# Side-chain substitutions in a nanobody against a Pseudoalteromonas flagellar biogenesis protein

Target sequence: MDNKTELCIQQLNSQISSLEALTQLLDEELTALSSRNGDGLKDIARQKITFLNTIQKTDKDLSTFPADIFKDPDVVPLTKKVNTLLHKCKNQNEVNAKAAHLANMTVRELKEILIGTPTSTTYTEEGSVVENVGELVKNLKA

Starting nanobody (VHH): QVQLVESGGGLVQVGGSLRLSCVVSGSDFSFQNAGWYRQAPGKRREMVADIRVSGDTDYAGSVKGRFTISRDNAKKTSYLQMNNVKPEDTGVYYCRLYRYGDYWGQGTQVTVSS

The two are predicted to dock like this:
Amino acid sequence: MDNKTELCIQQLNSQISSLEALTQLLDEELTALSSRNGDGLKDIARQKITFLNTIQKTDKDLSTFPADIFKDPDVVPLTKKVNTLLHKCKNQNEVNAKAAHLANMTVRELKEILIGTPTSTTYTEEGSVVENVGELVKNLKA
Amino acid sequence: QVQLVESGGGLVQVGGSLRLSCVVSGSDFSFQNAGWYRQAPGKRREMVADIRVSGDTDYAGSVKGRFTISRDNAKKTSYLQMNNVKPEDTGVYYCRLYRYGDYWGQGTQVTVSS
């Protein structure tokens, strides 16, 4: 196993760990939404942004490896695990978005909790989705 | 389920041009590296061109200067522009996505004739 392959495996394992942590955090988010725990949601949103930034950074680093490394028998299973976890996180995030809507939380308050930046000073109607944290976050939300 | 659908193959005259497209569904294309591979009768499948999420590209020596790979993340599509085609470019062209998983299209035939 050469040095570039070992570095790729290290990055994939880091990505797996981050995605597993995000999955657990999304479970906690659903619980907090069900109990309308606003203080808990604020803390979860802060942690969620940290994991999403880490996942995005690791994703960018992974994009720099040569194509043939991703054919390596030791690498392929890890890449498939990352893909499965990304799909799982996207599905859970869609569930959480629906739960937030059903809990009648205002979109402004939820957006402020999840991204830390208001999208509007007032909001009174149908929810708008959080769209501006980055491509990875948008994909996870969608 | 991830699906890759190639199009744009067919018959092209020596020295002509052809543009292959690969439309992706069931995965977020923006996370993936994309490649084009080809297989001529009786030969192994070989890399032709590769474009990573960063935009960095690599080409097989036999196609450098003649082929250009590009991507459109909004359309979930990779492209292979084939210029100045030669008889040795004849084969089945496959698109590939990798990095998170490893996925292949069904292939599209390119035939270069005089």

The site on this flagellar biogenesis protein was mostly helical, with the target's Asp59, Leu62, Ser63, Ala67 and Phe70 along one stretch and Thr79, Val82, Asn83 and Leu86 along another. The starting binder met it through CDR3, Phe31 of CDR1 and Val53 of CDR2. Numbering runs sequentially along each chain rather than following an antibody scheme.

All structures and binding effects here, however plausible, were computed rather than measured. Each mutant was built on and compared with the reference, meaning the best design up to that point.

## R52K

Our model suggested that R52K hindered recognition of the target. The binder's Arg52, in CDR2, had only grazed the target's Ser63, and the lysine mutant could not be placed reliably. Lysine keeps the charge but lacks arginine's flat, hydrogen-bonding guanidinium group. So light a contact did not explain the decline, and the starting design remained the reference.

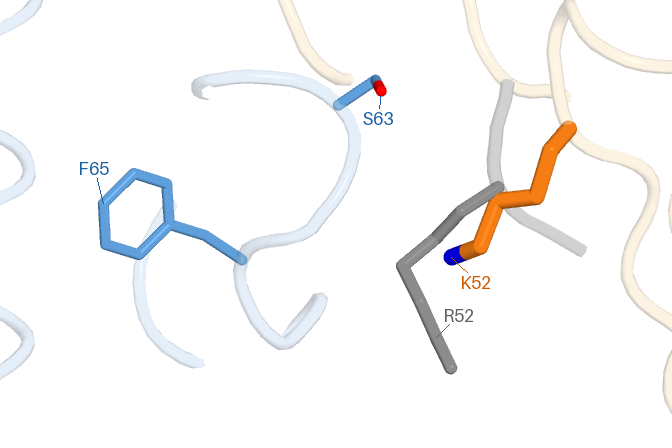
R52K beside the target's Ser63 and Phe65, with the old side chain gray, the new one orange and target residues blue. Here and below, any dashes link polar atoms that lie close in one sampled model; some don't hold up in repeat predictions, and the text doesn't count them.

## Y98H

The next change was Y98H, and the predicted outcome was a decline in binding. The binder's Tyr98, in CDR3, had rested against the target's Ala67 and Phe70, while the histidine mutant had no dependable pose. A smaller, more polar ring may have been a poor partner for those nonpolar side chains, and tyrosine stayed.

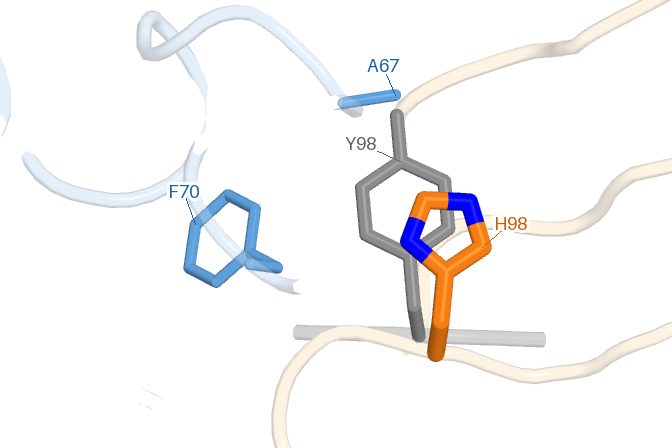
Y98H with the target's Ala67 and Phe70.

## R99N

With R99N, the modelled binder held the target less firmly. Arg99 in CDR3 had formed a salt bridge with the target's Asp59, hydrogen-bonded to that residue's backbone and lain against Leu62, Ser63 and Phe70. The mutant gave no clear binding geometry. Asparagine is short and neutral, so it probably supplied neither the reach nor the charge for this spot. It was not kept.

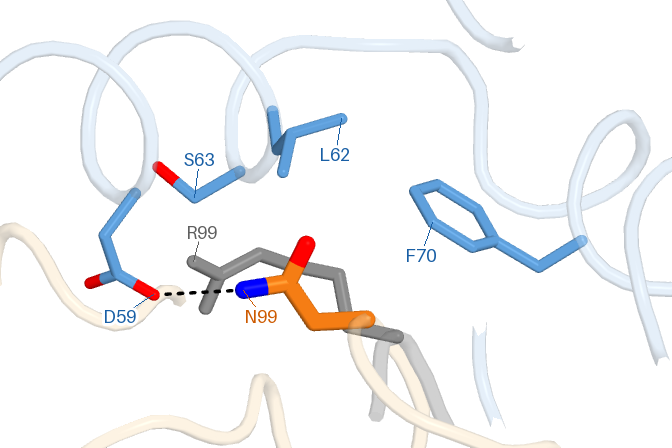
R99N among the target's Asp59, Leu62, Ser63 and Phe70.

## N33D, R99K and G101S

Carrying N33D, R99K and G101S, the binder was predicted to attach far more firmly. In CDR1, Asn33 had only brushed the target's Ser63 and Phe70, whereas Asp33 hydrogen-bonded to Ser63. The binder's Lys99 preserved the salt bridge and backbone hydrogen bond to Asp59, stayed against Leu62 and Phe70, and added its own hydrogen bond to Ser63. In CDR3, Gly101 had made a backbone-to-backbone hydrogen bond with the target's Thr79, but Ser101 found no lasting partner.

The pose also shifted. The binder's Phe31 reached the target's Lys90, and Arg52 settled against Ser63 as Val53 left it. Better hydrogen bonding around Ser63 may have helped, but no single substitution could be credited. All three went into the new reference.

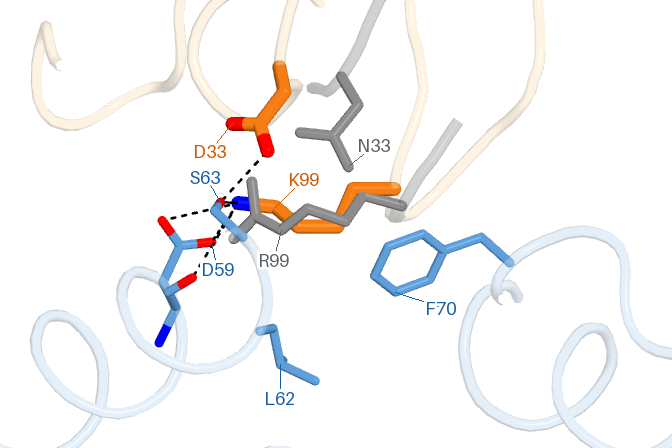
R99K and N33D with the target's Asp59, Leu62, Ser63 and Phe70.

## Y100N

Next came Y100N, whose computed binding was far weaker than that of the reference. The binder's Tyr100, in CDR3, had hydrogen-bonded to the target's Gln15 and Asp59 while nestling against Asp59, Leu62, Val82, Asn83 and Leu86. The mutant had no trustworthy placement and was dropped. Asparagine can hydrogen-bond, but it likely could not fill this largely nonpolar space or reach the same partners.

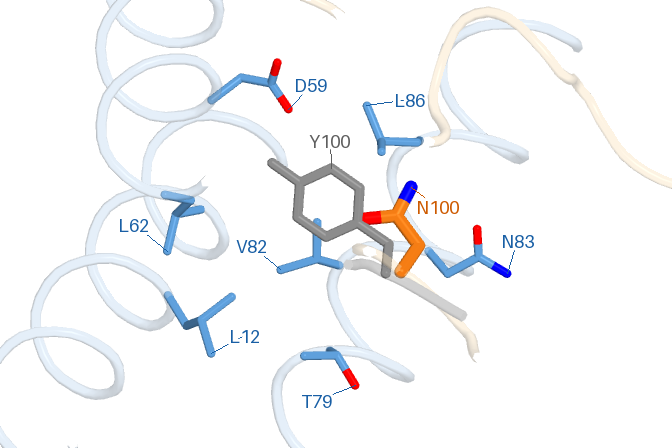
Y100N laid onto the reference pose, with target residues including Asp59, Leu62, Val82 and Leu86.

## D28S

The D28S substitution greatly reduced predicted affinity. The binder's Asp28, in CDR1, had been in marginal contact with the target's His87, and serine made similarly faint contacts with Leu86 and His87.

The larger differences lay elsewhere, because the pose moved. The binder's Phe31 left the target's Lys90 and picked up Ile55 and Asp59, Tyr100 gained Leu12, and Gln32 lost a hydrogen bond to Asn83. Aspartate may have helped set the loop's position, so it stayed despite its faint direct contact.

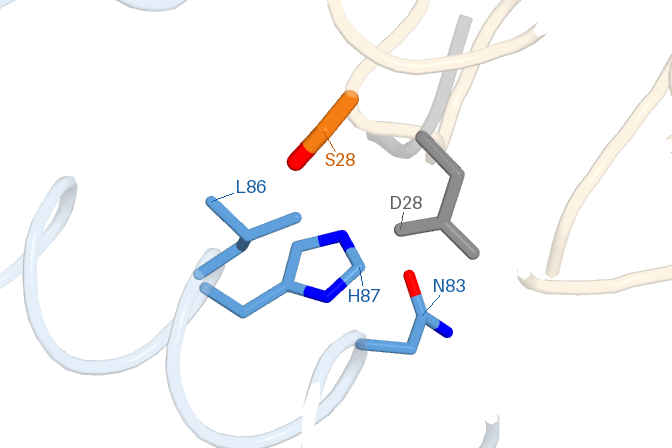
D28S near the target's Asn83, Leu86 and His87.

## Y98K

Modelling suggested that Y98K severely hindered recognition. The binder's Tyr98 had still been lying against the target's Ala67 and Phe70, and with lysine no convincing complex emerged. A charged amine is costly to bury beside nonpolar groups, which may explain the result. The reference was unchanged.

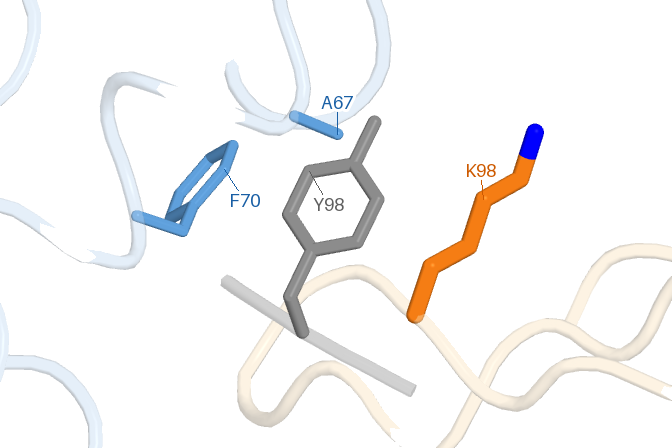
Y98K next to the target's Ala67 and Phe70.

## D33H, Y98F and Y100F

D33H, Y98F and Y100F were made together, and the outcome was a steep decline in predicted binding. In the reference, the binder's Asp33 had bonded to the target's Ser63, Tyr98 had contacted Ala67 and Phe70, and Tyr100 had bonded to Gln15 and Asp59. The mutant's pose was unresolved.

Phenylalanine keeps the ring but lacks the hydroxyl, so it could not have made side-chain hydrogen bonds at position 100. Histidine also replaced a small acid with a bulkier ring. The blame could not be apportioned, and none of the three was kept.

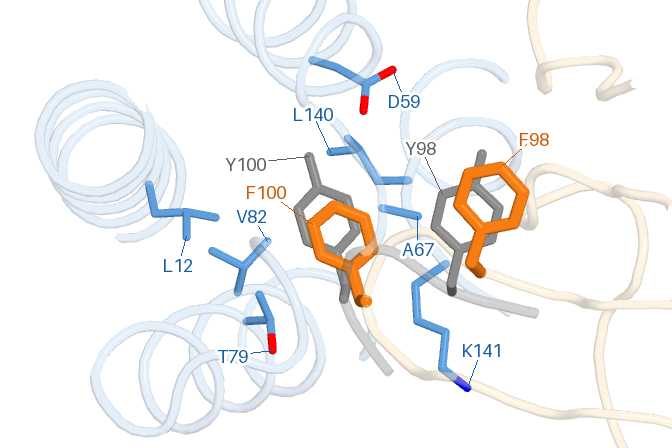
Y100F and Y98F with target residues including Leu12, Asp59, Ala67 and Val82.

## S27Y, D33N and Y98R

With S27Y, D33N and Y98R, the binder was expected to hold the target far less firmly. Its Ser27, in CDR1, had made no persistent contact, while Asp33 had engaged the target's Ser63 and Tyr98 had met Ala67 and Phe70. The mutant could not be positioned with any certainty.

Arginine put a charge by the same nonpolar patch as lysine had, but the added bulk at 27 or the lost acid at 33 could also have mattered. The whole set was discarded.

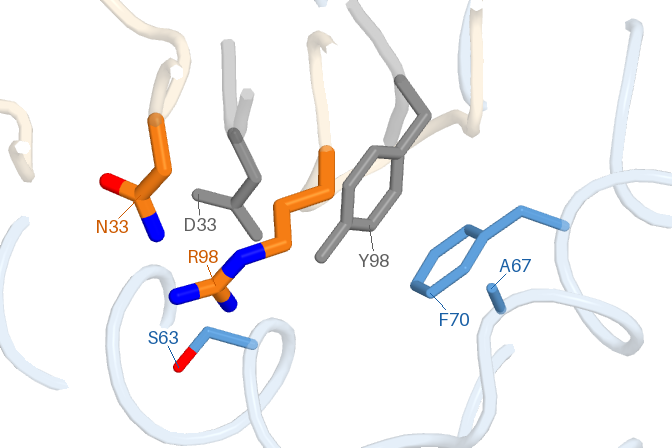
Y98R and D33N with the target's Ser63, Ala67 and Phe70.

## D102I

Carrying D102I, the binder was predicted to attach much less firmly. Asp102 in CDR3 had only skimmed the target's Lys71, and the isoleucine mutant lacked a reliable pose. The acid may have offered favorable electrostatics or supported the loop's shape, though the contact alone did not account for so large a drop. Aspartate stayed.

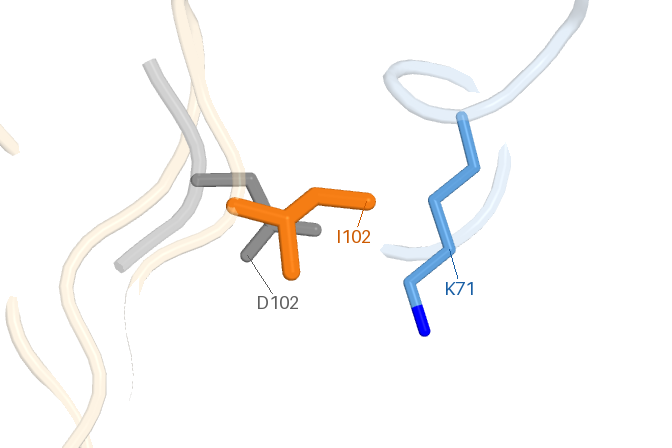
D102I laid onto the reference pose, near the target's Lys71.

## Y100D

For the Y100D mutant, computed binding fell far below that of the reference. The binder's tyrosine had combined hydrogen bonds with nonpolar contacts, and without it no credible arrangement was found. Aspartate would bring a short, negative side chain toward the target's Leu62, Val82 and Leu86 and its acidic Asp59. Both size and charge were probably unsuitable, and it was rejected.

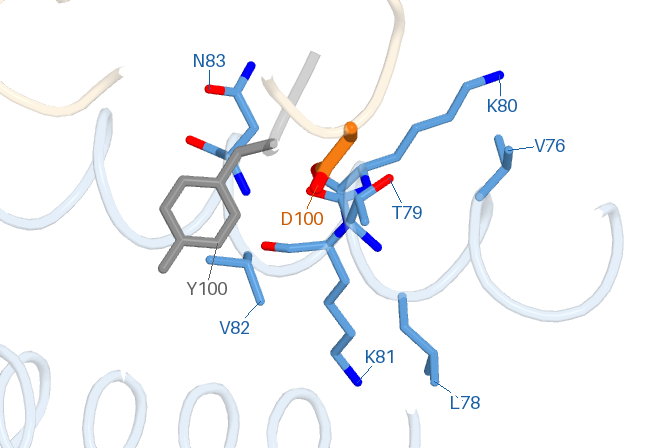
Y100D laid onto the reference pose, with target residues including Thr79, Val82 and Asn83.

## Y100R

The Y100R substitution sharply reduced predicted affinity. Arginine is long and might in principle have paired with the target's Asp59, as tyrosine had through a hydrogen bond, yet the binding mode was left uncertain. Together with the asparagine and aspartate mutants, this suggested that the space between the target's Leu62, Val82 and Leu86 favored a neutral ring. The binder kept Tyr100.

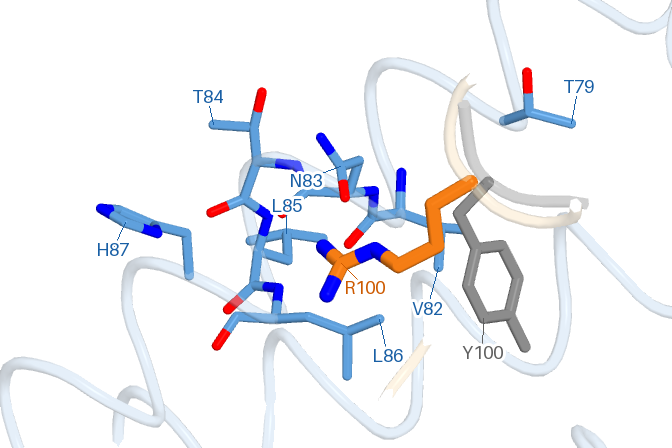
Y100R laid onto the reference pose, with target residues including Val82, Asn83 and Leu86.

## Y98M

Our model suggested that Y98M enhanced recognition. The binder's Tyr98 had leaned on the target's Ala67 and Phe70, whereas methionine held no consistent contact. The binder's Asp33 also came close to the target's Asp59, a normally unfavorable pairing of like charges.

These contacts did not explain the gain. Possibly a flexible, nonpolar chain let CDR3 settle more easily, without the polarity of histidine or lysine. Met98 joined the reference.

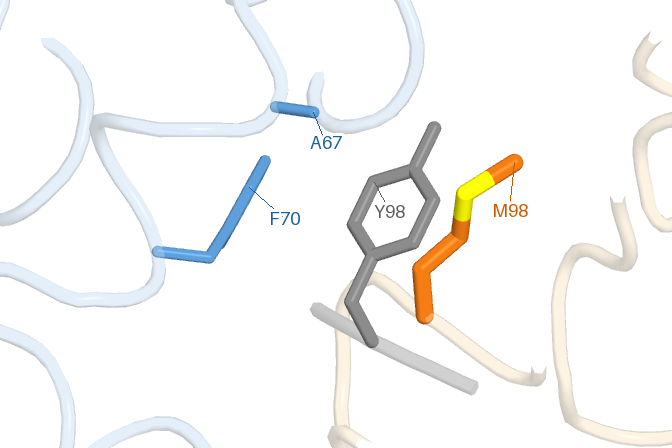
Y98M beside the target's Ala67 and Phe70.

## Q32F

The binder then received Q32F, and the result was a large decline in predicted binding. Gln32 in CDR1 had hydrogen-bonded to the target's Asn83, and the mutant yielded no well-defined complex. Phenylalanine both removed the amide and introduced a rigid ring that may have been hard to accommodate. It was not carried forward.

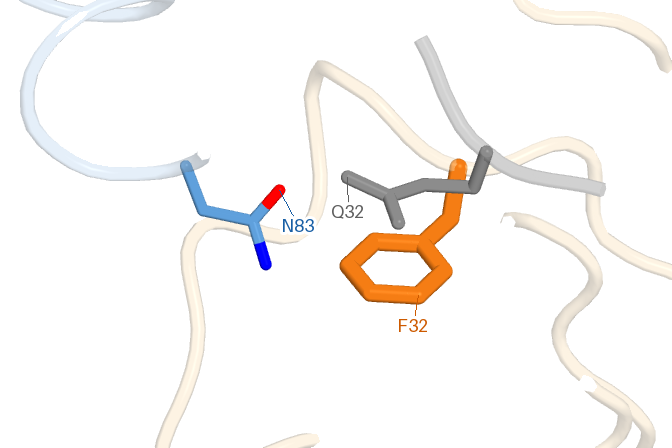
Q32F near the target's Asn83.

## D33Q

With D33Q, the modelled binder held the target far less firmly. Like Asp33, the binder's Gln33 hydrogen-bonded to the target's Ser63, and it removed the like-charge pairing with Asp59, but the pose shifted. Keeping the bond was evidently not enough. The shorter aspartate may have set a better spacing, or its charge may have helped position the binder's Lys99. Asp33 stayed.

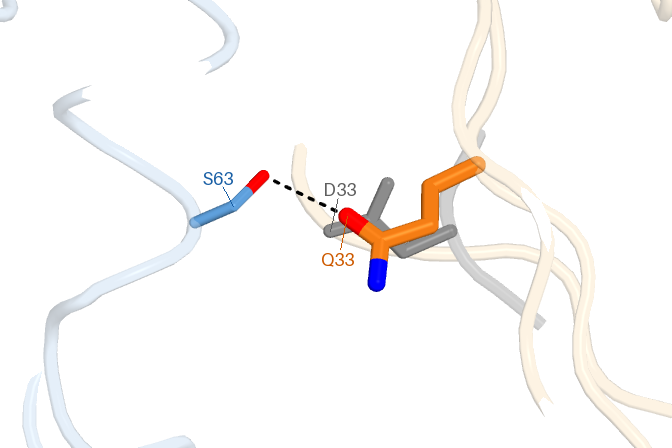
D33Q with the target's Ser63.

## Q32L

Carrying Q32L, the binder was predicted to attach more firmly. It gave up Gln32's hydrogen bond to the target's Asn83, and leucine gained no regular contact in return. The binder's Lys99 also stopped pressing against the target's Ser63.

The contacts offered no reason for the improvement. Since the amide proved dispensable, phenylalanine's problem was more likely its size or shape, and leucine may simply have fitted the loop better. Leu32 entered the reference.

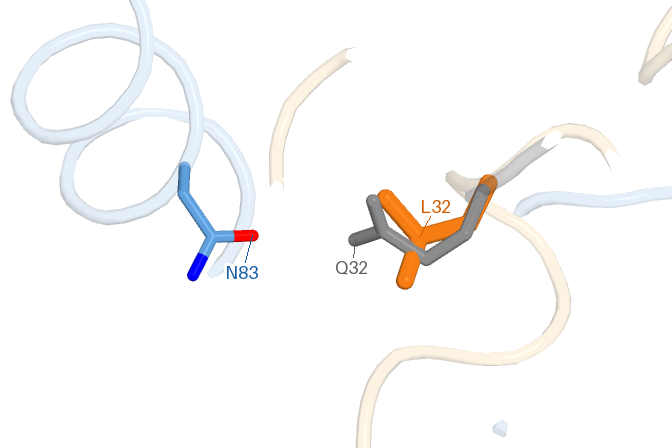
Q32L near the target's Asn83.

## F31Y

The F31Y mutant had far weaker computed binding than the reference. The binder's Phe31 had been tucked against the target's Leu86, His87, Lys90 and Leu140, and with tyrosine the pose became unreliable. The added hydroxyl may have been crowded, or buried without a hydrogen-bonding partner. Phenylalanine stayed.

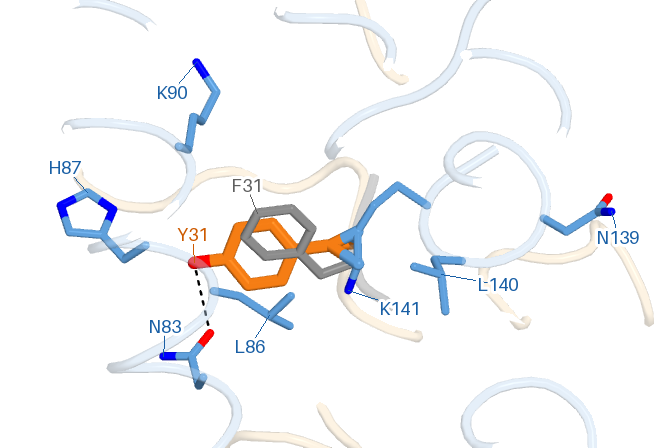
F31Y with target residues including Leu86, His87, Lys90 and Leu140.

## The best design

The best design carried Q32L, N33D, Y98M, R99K and G101S, and its predicted binding was far better than that of the starting nanobody.

Final sequence: QVQLVESGGGLVQVGGSLRLSCVVSGSDFSFLDAGWYRQAPGKRREMVADIRVSGDTDYAGSVKGRFTISRDNAKKTSYLQMNNVKPEDTGVYYCRLMKYSDYWGQGTQVTVSS

Its interface was modelled with confidence. In that model the binder's Met98 did touch the target's Ala67, while CDR2 met Ser63, Ile115 and Lys60 through Arg52, Val53 and Ser54, respectively. The binder's Arg96 formed a salt bridge with the target's Asp68, though it remained near the like-charged Lys71.

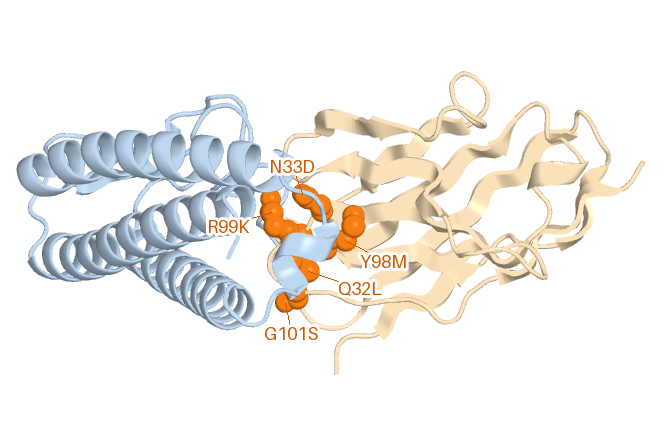
The whole final complex, with the target pale blue, the binder pale orange and side chains that differ from the start as orange spheres.

## What this target wants from a binder

The predictions favored an interface carried by binder positions 31, 33, 99 and 100. Position 99 suited a long, positive side chain that paired with the target's Asp59 and lay along Leu62 and Phe70. Position 100 suited tyrosine, bonding to Asp59 with its ring among Leu62, Val82 and Leu86. Position 31 favored phenylalanine against the patch around the target's Leu86, and position 33 favored aspartate bonded to Ser63.

Around that core, the predictions preferred nonpolar, nonaromatic side chains in the binder's Leu32 and Met98, along with keeping Asp28, Arg52 and Asp102 despite their modest contacts. They argued against short polar or charged replacements for Tyr100, asparagine at 99, histidine or lysine at 98, phenylalanine at 32, glutamine at 33 and an added hydroxyl at 31.